Substitutions in a minibinder against a DUF985 domain-containing protein

The target is a DUF985 domain-containing protein from Eubacteriales.

Target sequence: MRLTNGLPDYRFCTDTVTVYHAAFQPEFSCRRTVLNGVYLDERDAAGADAIGTTGQRYCFLLAPCGGWRPVWRPGGAGAQPEEHWFSLEPGDRVMPGEGPVIETAEQWRVFVPAAVPGLAVIREVAAKRLGGQVRHVEAQTEWYKKW

Starting binder sequence: GERRRRLRELRRMLRRFGEDTPLEVAAFQLAVLLRASQRDYGEKTFVAAEALSRETDPARKRAAVARAIELLRAQPVP

Structure prediction before any mutation:
Amino acid sequence: MRLTNGLPDYRFCTDTVTVYHAAFQPEFSCRRTVLNGVYLDERDAAGADAIGTTGQRYCFLLAPCGGWRPVWRPGGAGAQPEEHWFSLEPGDRVMPGEGPVIETAEQWRVFVPAAVPGLAVIREVAAKRLGGQVRHVEAQTEWYKKW
Amino acid sequence: GERRRRLRELRRMLRRFGEDTPLEVAAFQLAVLLRASQRDYGEKTFVAAEALSRETDPARKRAAVARAIELLRAQPVP
Repeated sequence: MRLTNGLPDYRFCTDTVTVYHAAFQPEFSCRRTVLNGVYLDERDAAGADAIGTTGQRYCFLLAPCGGWRPVWRPGGAGAQPEEHWFSLEPGDRVMPGEGPVIETAEQWRVFVPAAVPGLAVIREVAAKRLGGQVRHVEAQTEWYKKW
Repeated sequence: GERRRRLRELRRMLRRFGEDTPLEVAAFQLAVLLRASQRDYGEKTFVAAEALSRETDPARKRAAVARAIELLRAQPVP
């Protein structure tokens, strides 16, 4: 396989995650988005440093956009009706696989990394462009203690 | 298992970089591979990806692409 089409190759992205975005005004809502074909990598917070951060982890998420995958629309901006889109923003929560539906603020309050294995909170997000188009989005989560 | 298969896929993609790959595409794809390699090869690959992504001068970018390929090729194969 070549890079001859001028498009990035994301075949190594074989993970599935669920991304949660909560809003509280005018009332509680939680958008739940299952993303297929992503790369989710749990990392040591200090790389190879085993002393001060041995129990601390974070995740790196790489989510390709477009084509058979949803288009990245932060905050839903510019989304067309029926468009398959996703948002990935600081404060979102992410977990491996297909996670539960969250319907209430009470459910959201306890849906935290300390209580839910694999759940992590997005801290930083960066869109990566090639040829003027966002090809994938990268995210790092906050540190959490490994279960 | 999954780690071994993923690393084989990454190295297969690395073998396909040739002189017919446009510089900007090669740099982008290598940055992807470097960021995705941190679990297996350590922080140096993520640092290299950031450096490659920031480089704007064509000659320096070409050199950074070559260094990135050598860095990945030097890593252990599972």

Nothing here rests on a binding experiment: every structure and outcome is a computed prediction.

1. Is the binder's p.Phe28Asn variant a predicted gain, a loss, or neutral for binding? A large loss. Phe28, on binder helix 2, nestles among target Pro8, Lys128, Arg129, Leu130, Arg135 and His136. With asparagine, the binder cannot be placed reliably, probably because a small amide cannot fill the space of an aromatic ring. The starting sequence remains the working design.

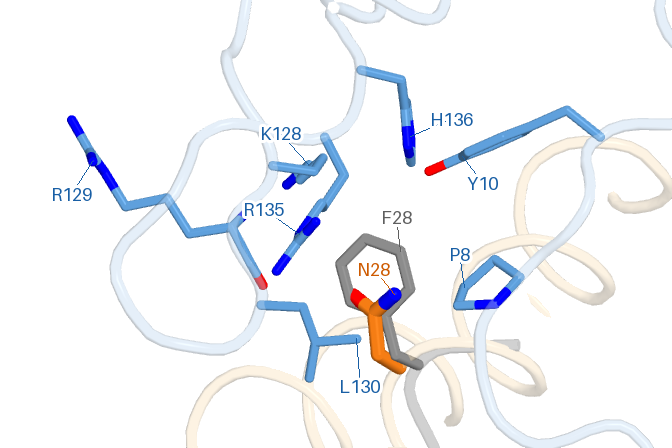
Binder p.Phe28Asn, with the old side chain gray, the new one orange, and target residues including Pro8, Leu130 and His136 blue. The close-ups each come from a single predicted structure, whose polar contacts are dashed; the description keeps to bonds found in a majority of the models.

2. Should I expect p.Arg16Glu to leave binding intact, or change it? Change it, for the better. On helix 1, arginine rests against target Met1. Glutamate instead forms a salt bridge with target Arg11, despite lying near the target's acidic Asp9, and binder Glu9 and Met13 now reach Arg11 too. Removing a positive charge near that arginine may be what helps. The working design takes Glu16.

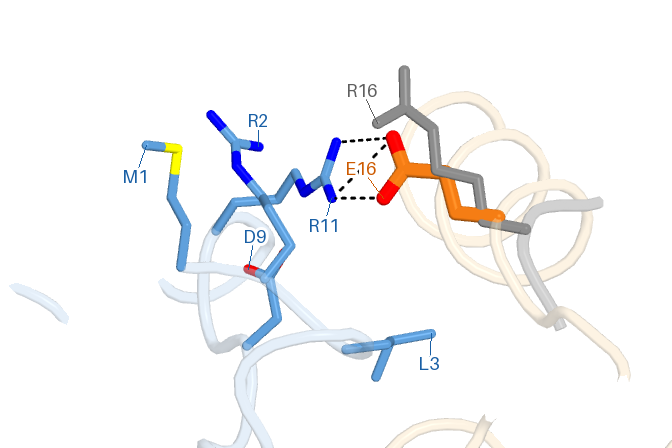
Binder p.Arg16Glu beside target Met1, Asp9 and Arg11.

3. Should I expect p.Glu9Met to boost binding? Yes, a boost is predicted. This helix 1 position gives up its salt bridge to target Arg11, but methionine still lies along that residue and also reaches target Phe12. The added nonpolar contact seems to outweigh the charge pair. Met9 is carried forward.

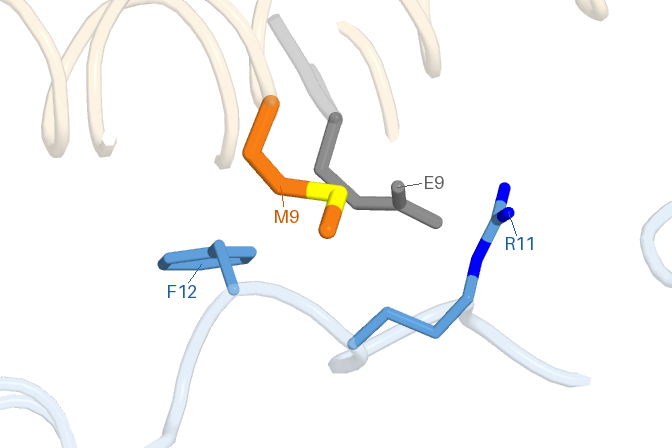
Binder p.Glu9Met with target Arg11 and Phe12.

4. Would ordering p.Glu24Phe give me a better binder than I have now? No, a far worse one is predicted. Either side chain at this helix 2 position only grazes target Leu130. The binder shifts, however, parting its Leu10 from target Phe12 and its Arg39 from target Arg43. The ring may disturb the fit without finding a useful surface. Glu24 stays.

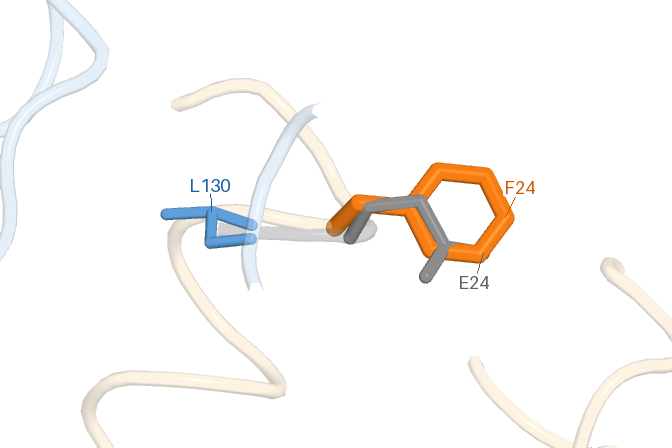
Binder p.Glu24Phe near target Leu130.

5. Does p.Asp20Val make this a better binder? No, it is predicted to be worse. Both residues, in the loop after helix 1, hardly reach target Thr4, and the mixed changes in contacts elsewhere offer no clear explanation. Branched valine may suit the loop's shape less well. Asp20 is retained.

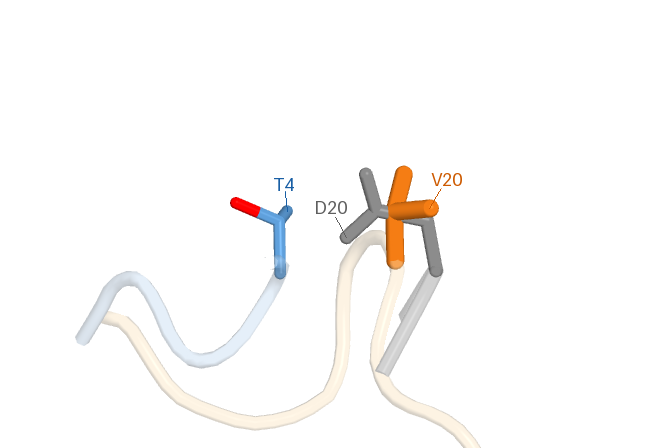
Binder p.Asp20Val near target Thr4.

6. Suppose someone swaps in p.Phe46Ile + p.Ser53Asp. Is that an upgrade for binding? Yes, a predicted upgrade. Neither original residue on helix 3 keeps contact with the target. Ile46 now brushes target Arg43, while Asp53 forms a salt bridge with target Lys128. That charge pair is a plausible contributor, but neither substitution is tested alone. Both enter the working design.

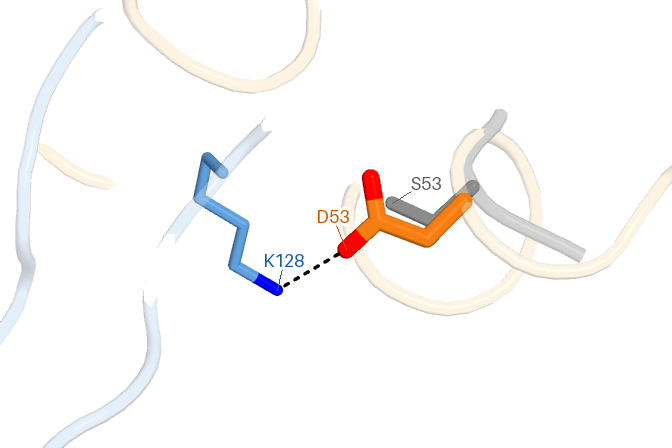
Binder p.Ser53Asp with target Lys128.

7. Is p.Met13Asn + p.Ala36Phe a gain, a loss, or neutral for binding? A large predicted loss. On helix 1, Met13 covers target Asp9, Arg11 and Phe12, whereas asparagine only hydrogen-bonds to Asp9. On helix 2, Ala36 sits against target Phe12 and Tyr39, its backbone hydrogen-bonded to the latter. Phenylalanine keeps touching Tyr39 and reaches target Phe60, Leu61, Leu62 and Glu138, but loses that bond and the Phe12 contact. Crowding is possible, though either substitution could be responsible. Neither is kept.

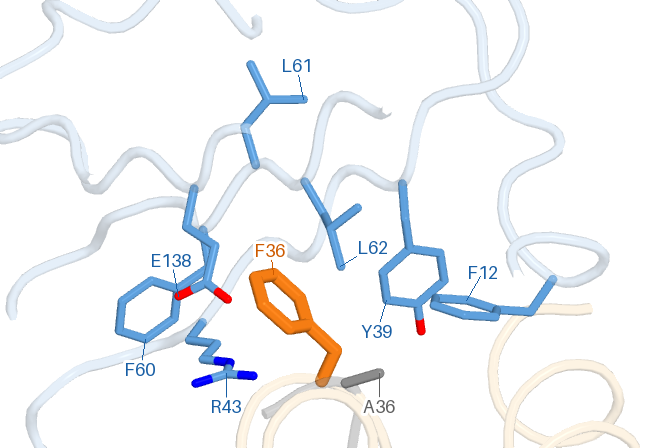
Binder p.Ala36Phe among target Phe12, Tyr39, Phe60 and Leu62.

8. Should I expect p.Arg35Phe to leave binding intact, or change it? Change it, much for the worse. Arg35, on helix 2, lies against target Phe60 and forms a salt bridge with target Glu138, although the target's positive Lys128 is close. Phenylalanine preserves the Phe60 contact and a backbone hydrogen bond to target Arg43, but loses Glu138. Binder Gln38 also loses its hydrogen bond to Arg43, suggesting that the rigid ring unsettles its neighbours. Arg35 stays.

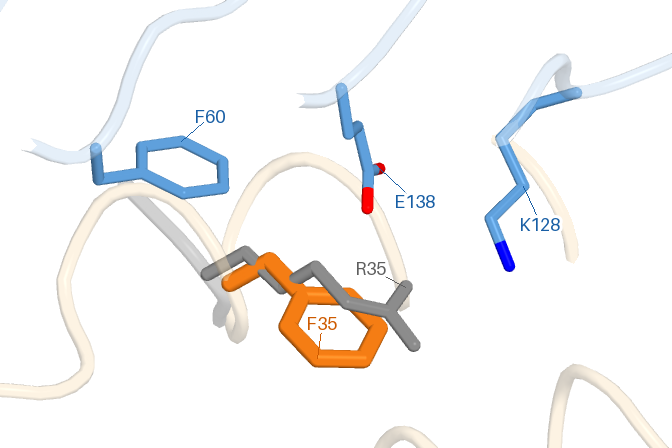
Binder p.Arg35Phe with target Phe60, Lys128 and Glu138.

9. Should I expect p.Phe28Tyr to boost binding? No, expect little change. Tyrosine occupies the same pocket, adding hydrogen bonds to target Tyr10, His136 and the Lys128 backbone. These may only repay the cost of removing water from its hydroxyl. The working design keeps Phe28.

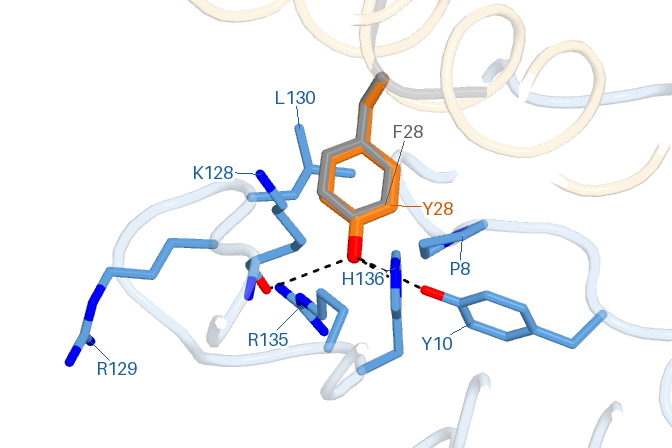
Binder p.Phe28Tyr among target Tyr10, Lys128 and His136.

10. Would ordering p.Met13Gln + p.Phe17Leu give me a better binder? No, an equivalent one is predicted. Gln13 trades methionine's packing against target Arg11 and Phe12 for hydrogen bonds to the target backbone at Asp9 and Phe12, perhaps an even exchange. In the binder's loop, Leu17 meets target Leu3 as phenylalanine does. This candidate is set aside.

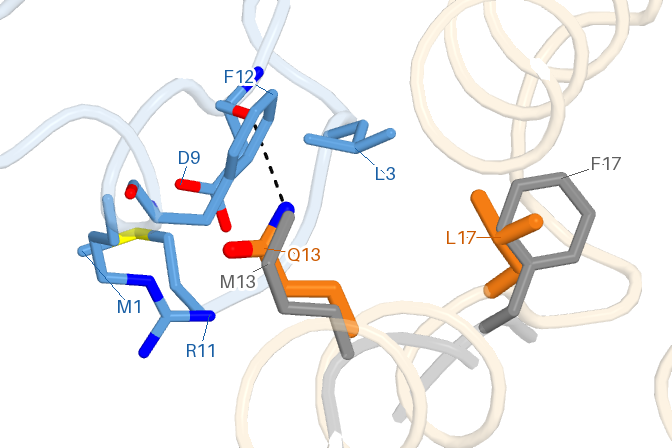
Binder p.Met13Gln + p.Phe17Leu with target Leu3, Asp9, Arg11 and Phe12.

11. Suppose someone swaps in p.Arg6Phe + p.Arg35Ile. Is that an upgrade? No, the prediction is more of a wash. On helix 1, Phe6 retains contact with target Phe12 and Tyr39 but loses arginine's polar links to target Phe12, Thr14 and Asp15. Ile35 keeps target Phe60 and the backbone bond to target Arg43, while losing target Glu138. That salt bridge thus appears dispensable here, although Phe6, or new bonds from binder Arg3 to target Tyr39 and Asp41, may compensate. Both arginines remain.

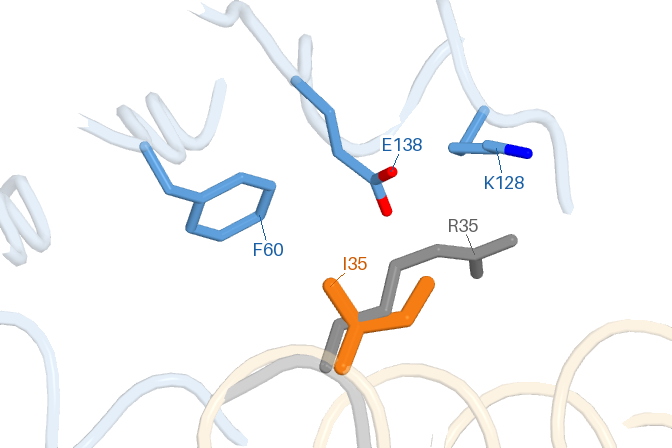
Binder p.Arg35Ile with target Phe60, Lys128 and Glu138.

12. Is p.Gln29Asn a gain, a loss, or neutral for binding? A predicted loss. From helix 2, glutamine touches target Leu3 and Asp9 and hydrogen-bonds to the Asp9 backbone. Asparagine keeps Leu3 but bonds to the backbone of target Gly6, while binder Met13 loses target Arg11 and Phe12. The longer amide probably holds this target loop in better alignment. Gln29 stays.

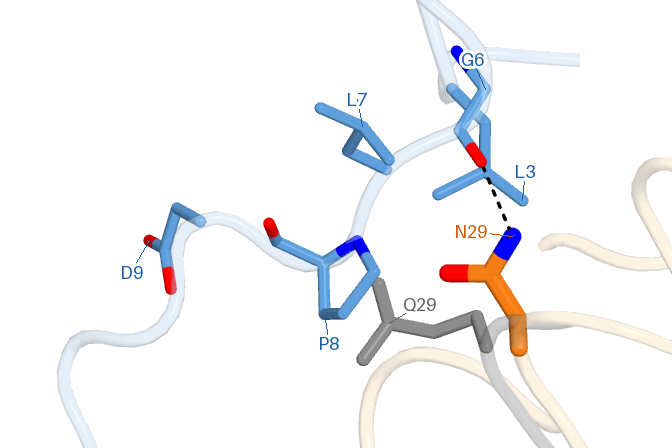
Binder p.Gln29Asn beside target Leu3, Gly6 and Asp9.

13. Should I expect p.Met9Ile + p.Glu16Trp to leave binding intact, or change it? Change it, for the worse. Ile9 keeps target Phe12 but no longer reaches target Arg11. Trp16 leans on target Leu3, giving up target Met1 and the Arg11 salt bridge. Binder Met13 also leaves Arg11, so a general retreat from that residue may explain the result, with neither substitution singled out. The working design is unchanged.

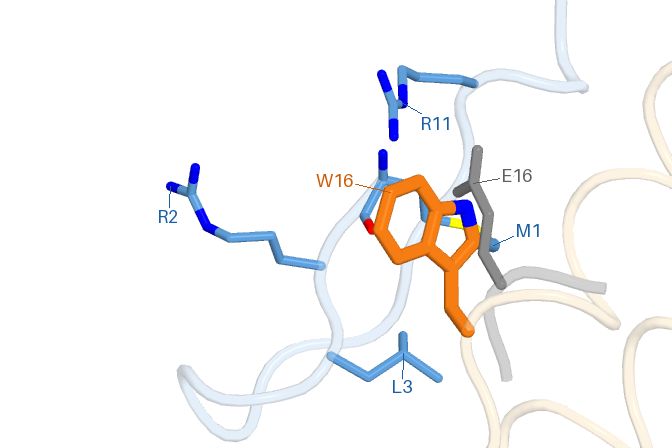
Binder p.Glu16Trp with target Met1, Leu3 and Arg11.

14. Should I expect p.Arg35Glu to boost binding? No, expect a steep decline. The backbone bond to target Arg43 survives, but contact with target Phe60 disappears, and a negative charge now faces target Glu138 in place of the salt bridge. Repulsion combined with lost packing is the likely cause. Arg35 is retained.

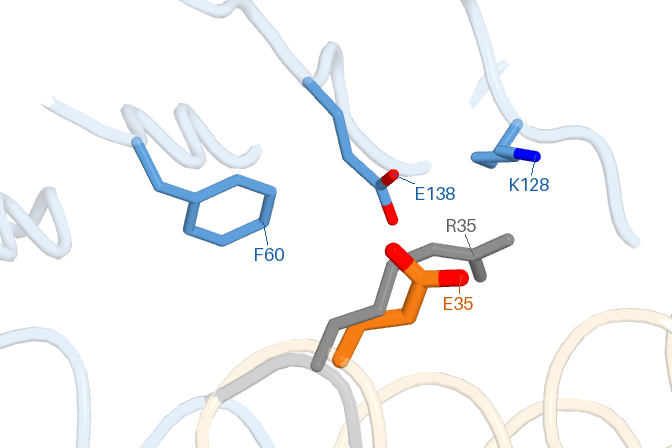
Binder p.Arg35Glu with target Phe60, Lys128 and Glu138.

15. Does p.Leu10Phe + p.Val25Tyr make this a better binder? No, it is predicted to be about the same. Position 10, on helix 1, meets target Phe12 either way. On helix 2, valine touches target Leu3 and Gly6, whereas tyrosine spreads over target Thr4, Gly6, Leu7 and Pro8 and hydrogen-bonds to the Leu7 backbone. Binder Arg6 meanwhile loses target Thr14 and Asp15, possibly offsetting the broader contact. Neither substitution is adopted.

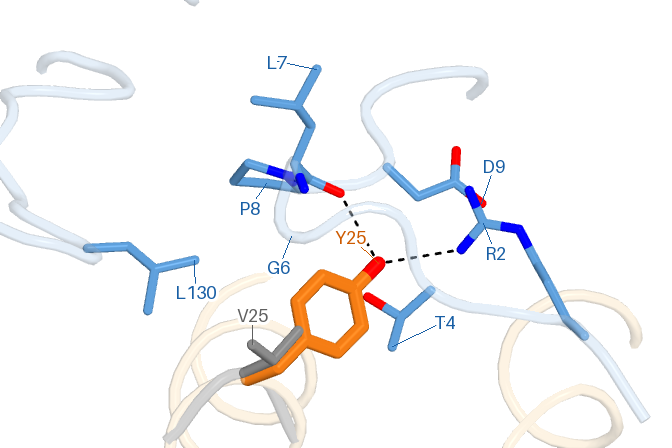
Binder p.Val25Tyr beside target Thr4, Gly6, Leu7 and Pro8.

16. Suppose someone swaps in p.Glu16Leu. Is that an upgrade? No, predicted binding is much the same. Leucine forfeits the salt bridge to target Arg11, but rests against target Leu3 and Asp9 without glutamate's repulsion from the latter. This fits the idea that removing arginine here matters more than supplying an acid. Glu16 stays.

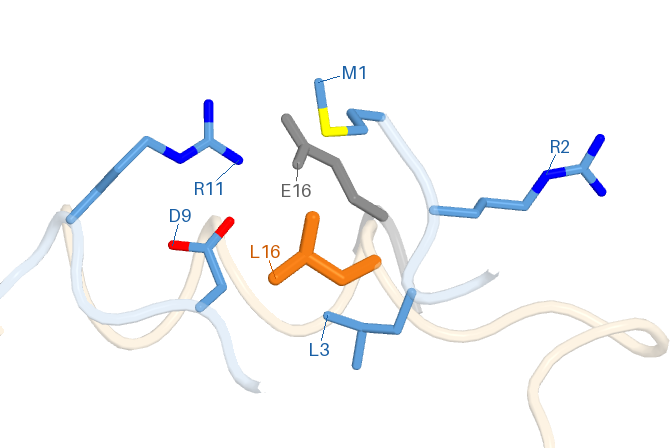
Binder p.Glu16Leu with target Leu3, Asp9 and Arg11.

The best design overall is candidate 6, carrying p.Glu9Met + p.Arg16Glu + p.Phe46Ile + p.Ser53Asp. It is predicted to bind far better than the start, with a confidently modelled interface.

Its sequence: GERRRRLRMLRRMLREFGEDTPLEVAAFQLAVLLRASQRDYGEKTIVAAEALDRETDPARKRAAVARAIELLRAQPVP

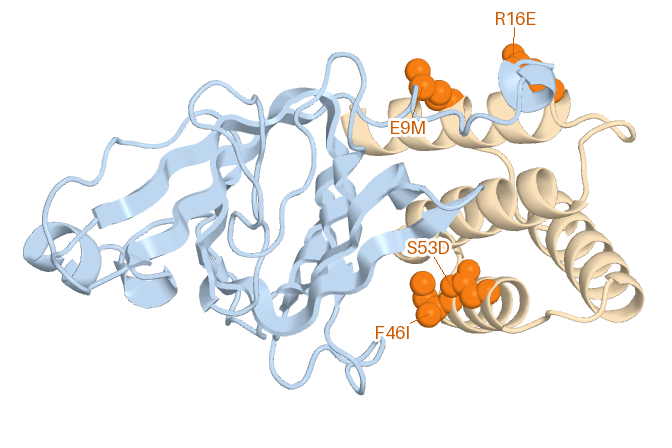
The final complex, with the target pale blue, the binder pale orange, and side chains that differ from the start as orange spheres.

Against this target, the predictions favor an interface built around binder helix 2. Position 28 needs an aromatic ring, phenylalanine or tyrosine, in the pocket by target Pro8, Leu130 and His136. Position 29 prefers glutamine's reach to the target's Asp9 backbone, while compact Val32 and Ala36 sit against target Phe12. Arginine suits position 35, beside target Phe60 and Glu138, although isoleucine is tolerated together with binder Phe6.

On helix 1, the predictions favor covering target Arg11 and Phe12 with methionine at position 9, supported by binder Leu10 and Met13, and placing glutamate or leucine at 16. On helix 3, Ile46 and Asp53 are favored as a pair, with the acid facing target Lys128.

They weigh heavily against binder Asn28, Phe24, and phenylalanine or glutamate at 35, as well as Asn13 combined with Phe36. They also disfavor Arg16, Val20, Asn29, and Ile9 combined with Trp16. Extra hydrogen bonds or a broader contact surface do not by themselves ensure better predicted binding.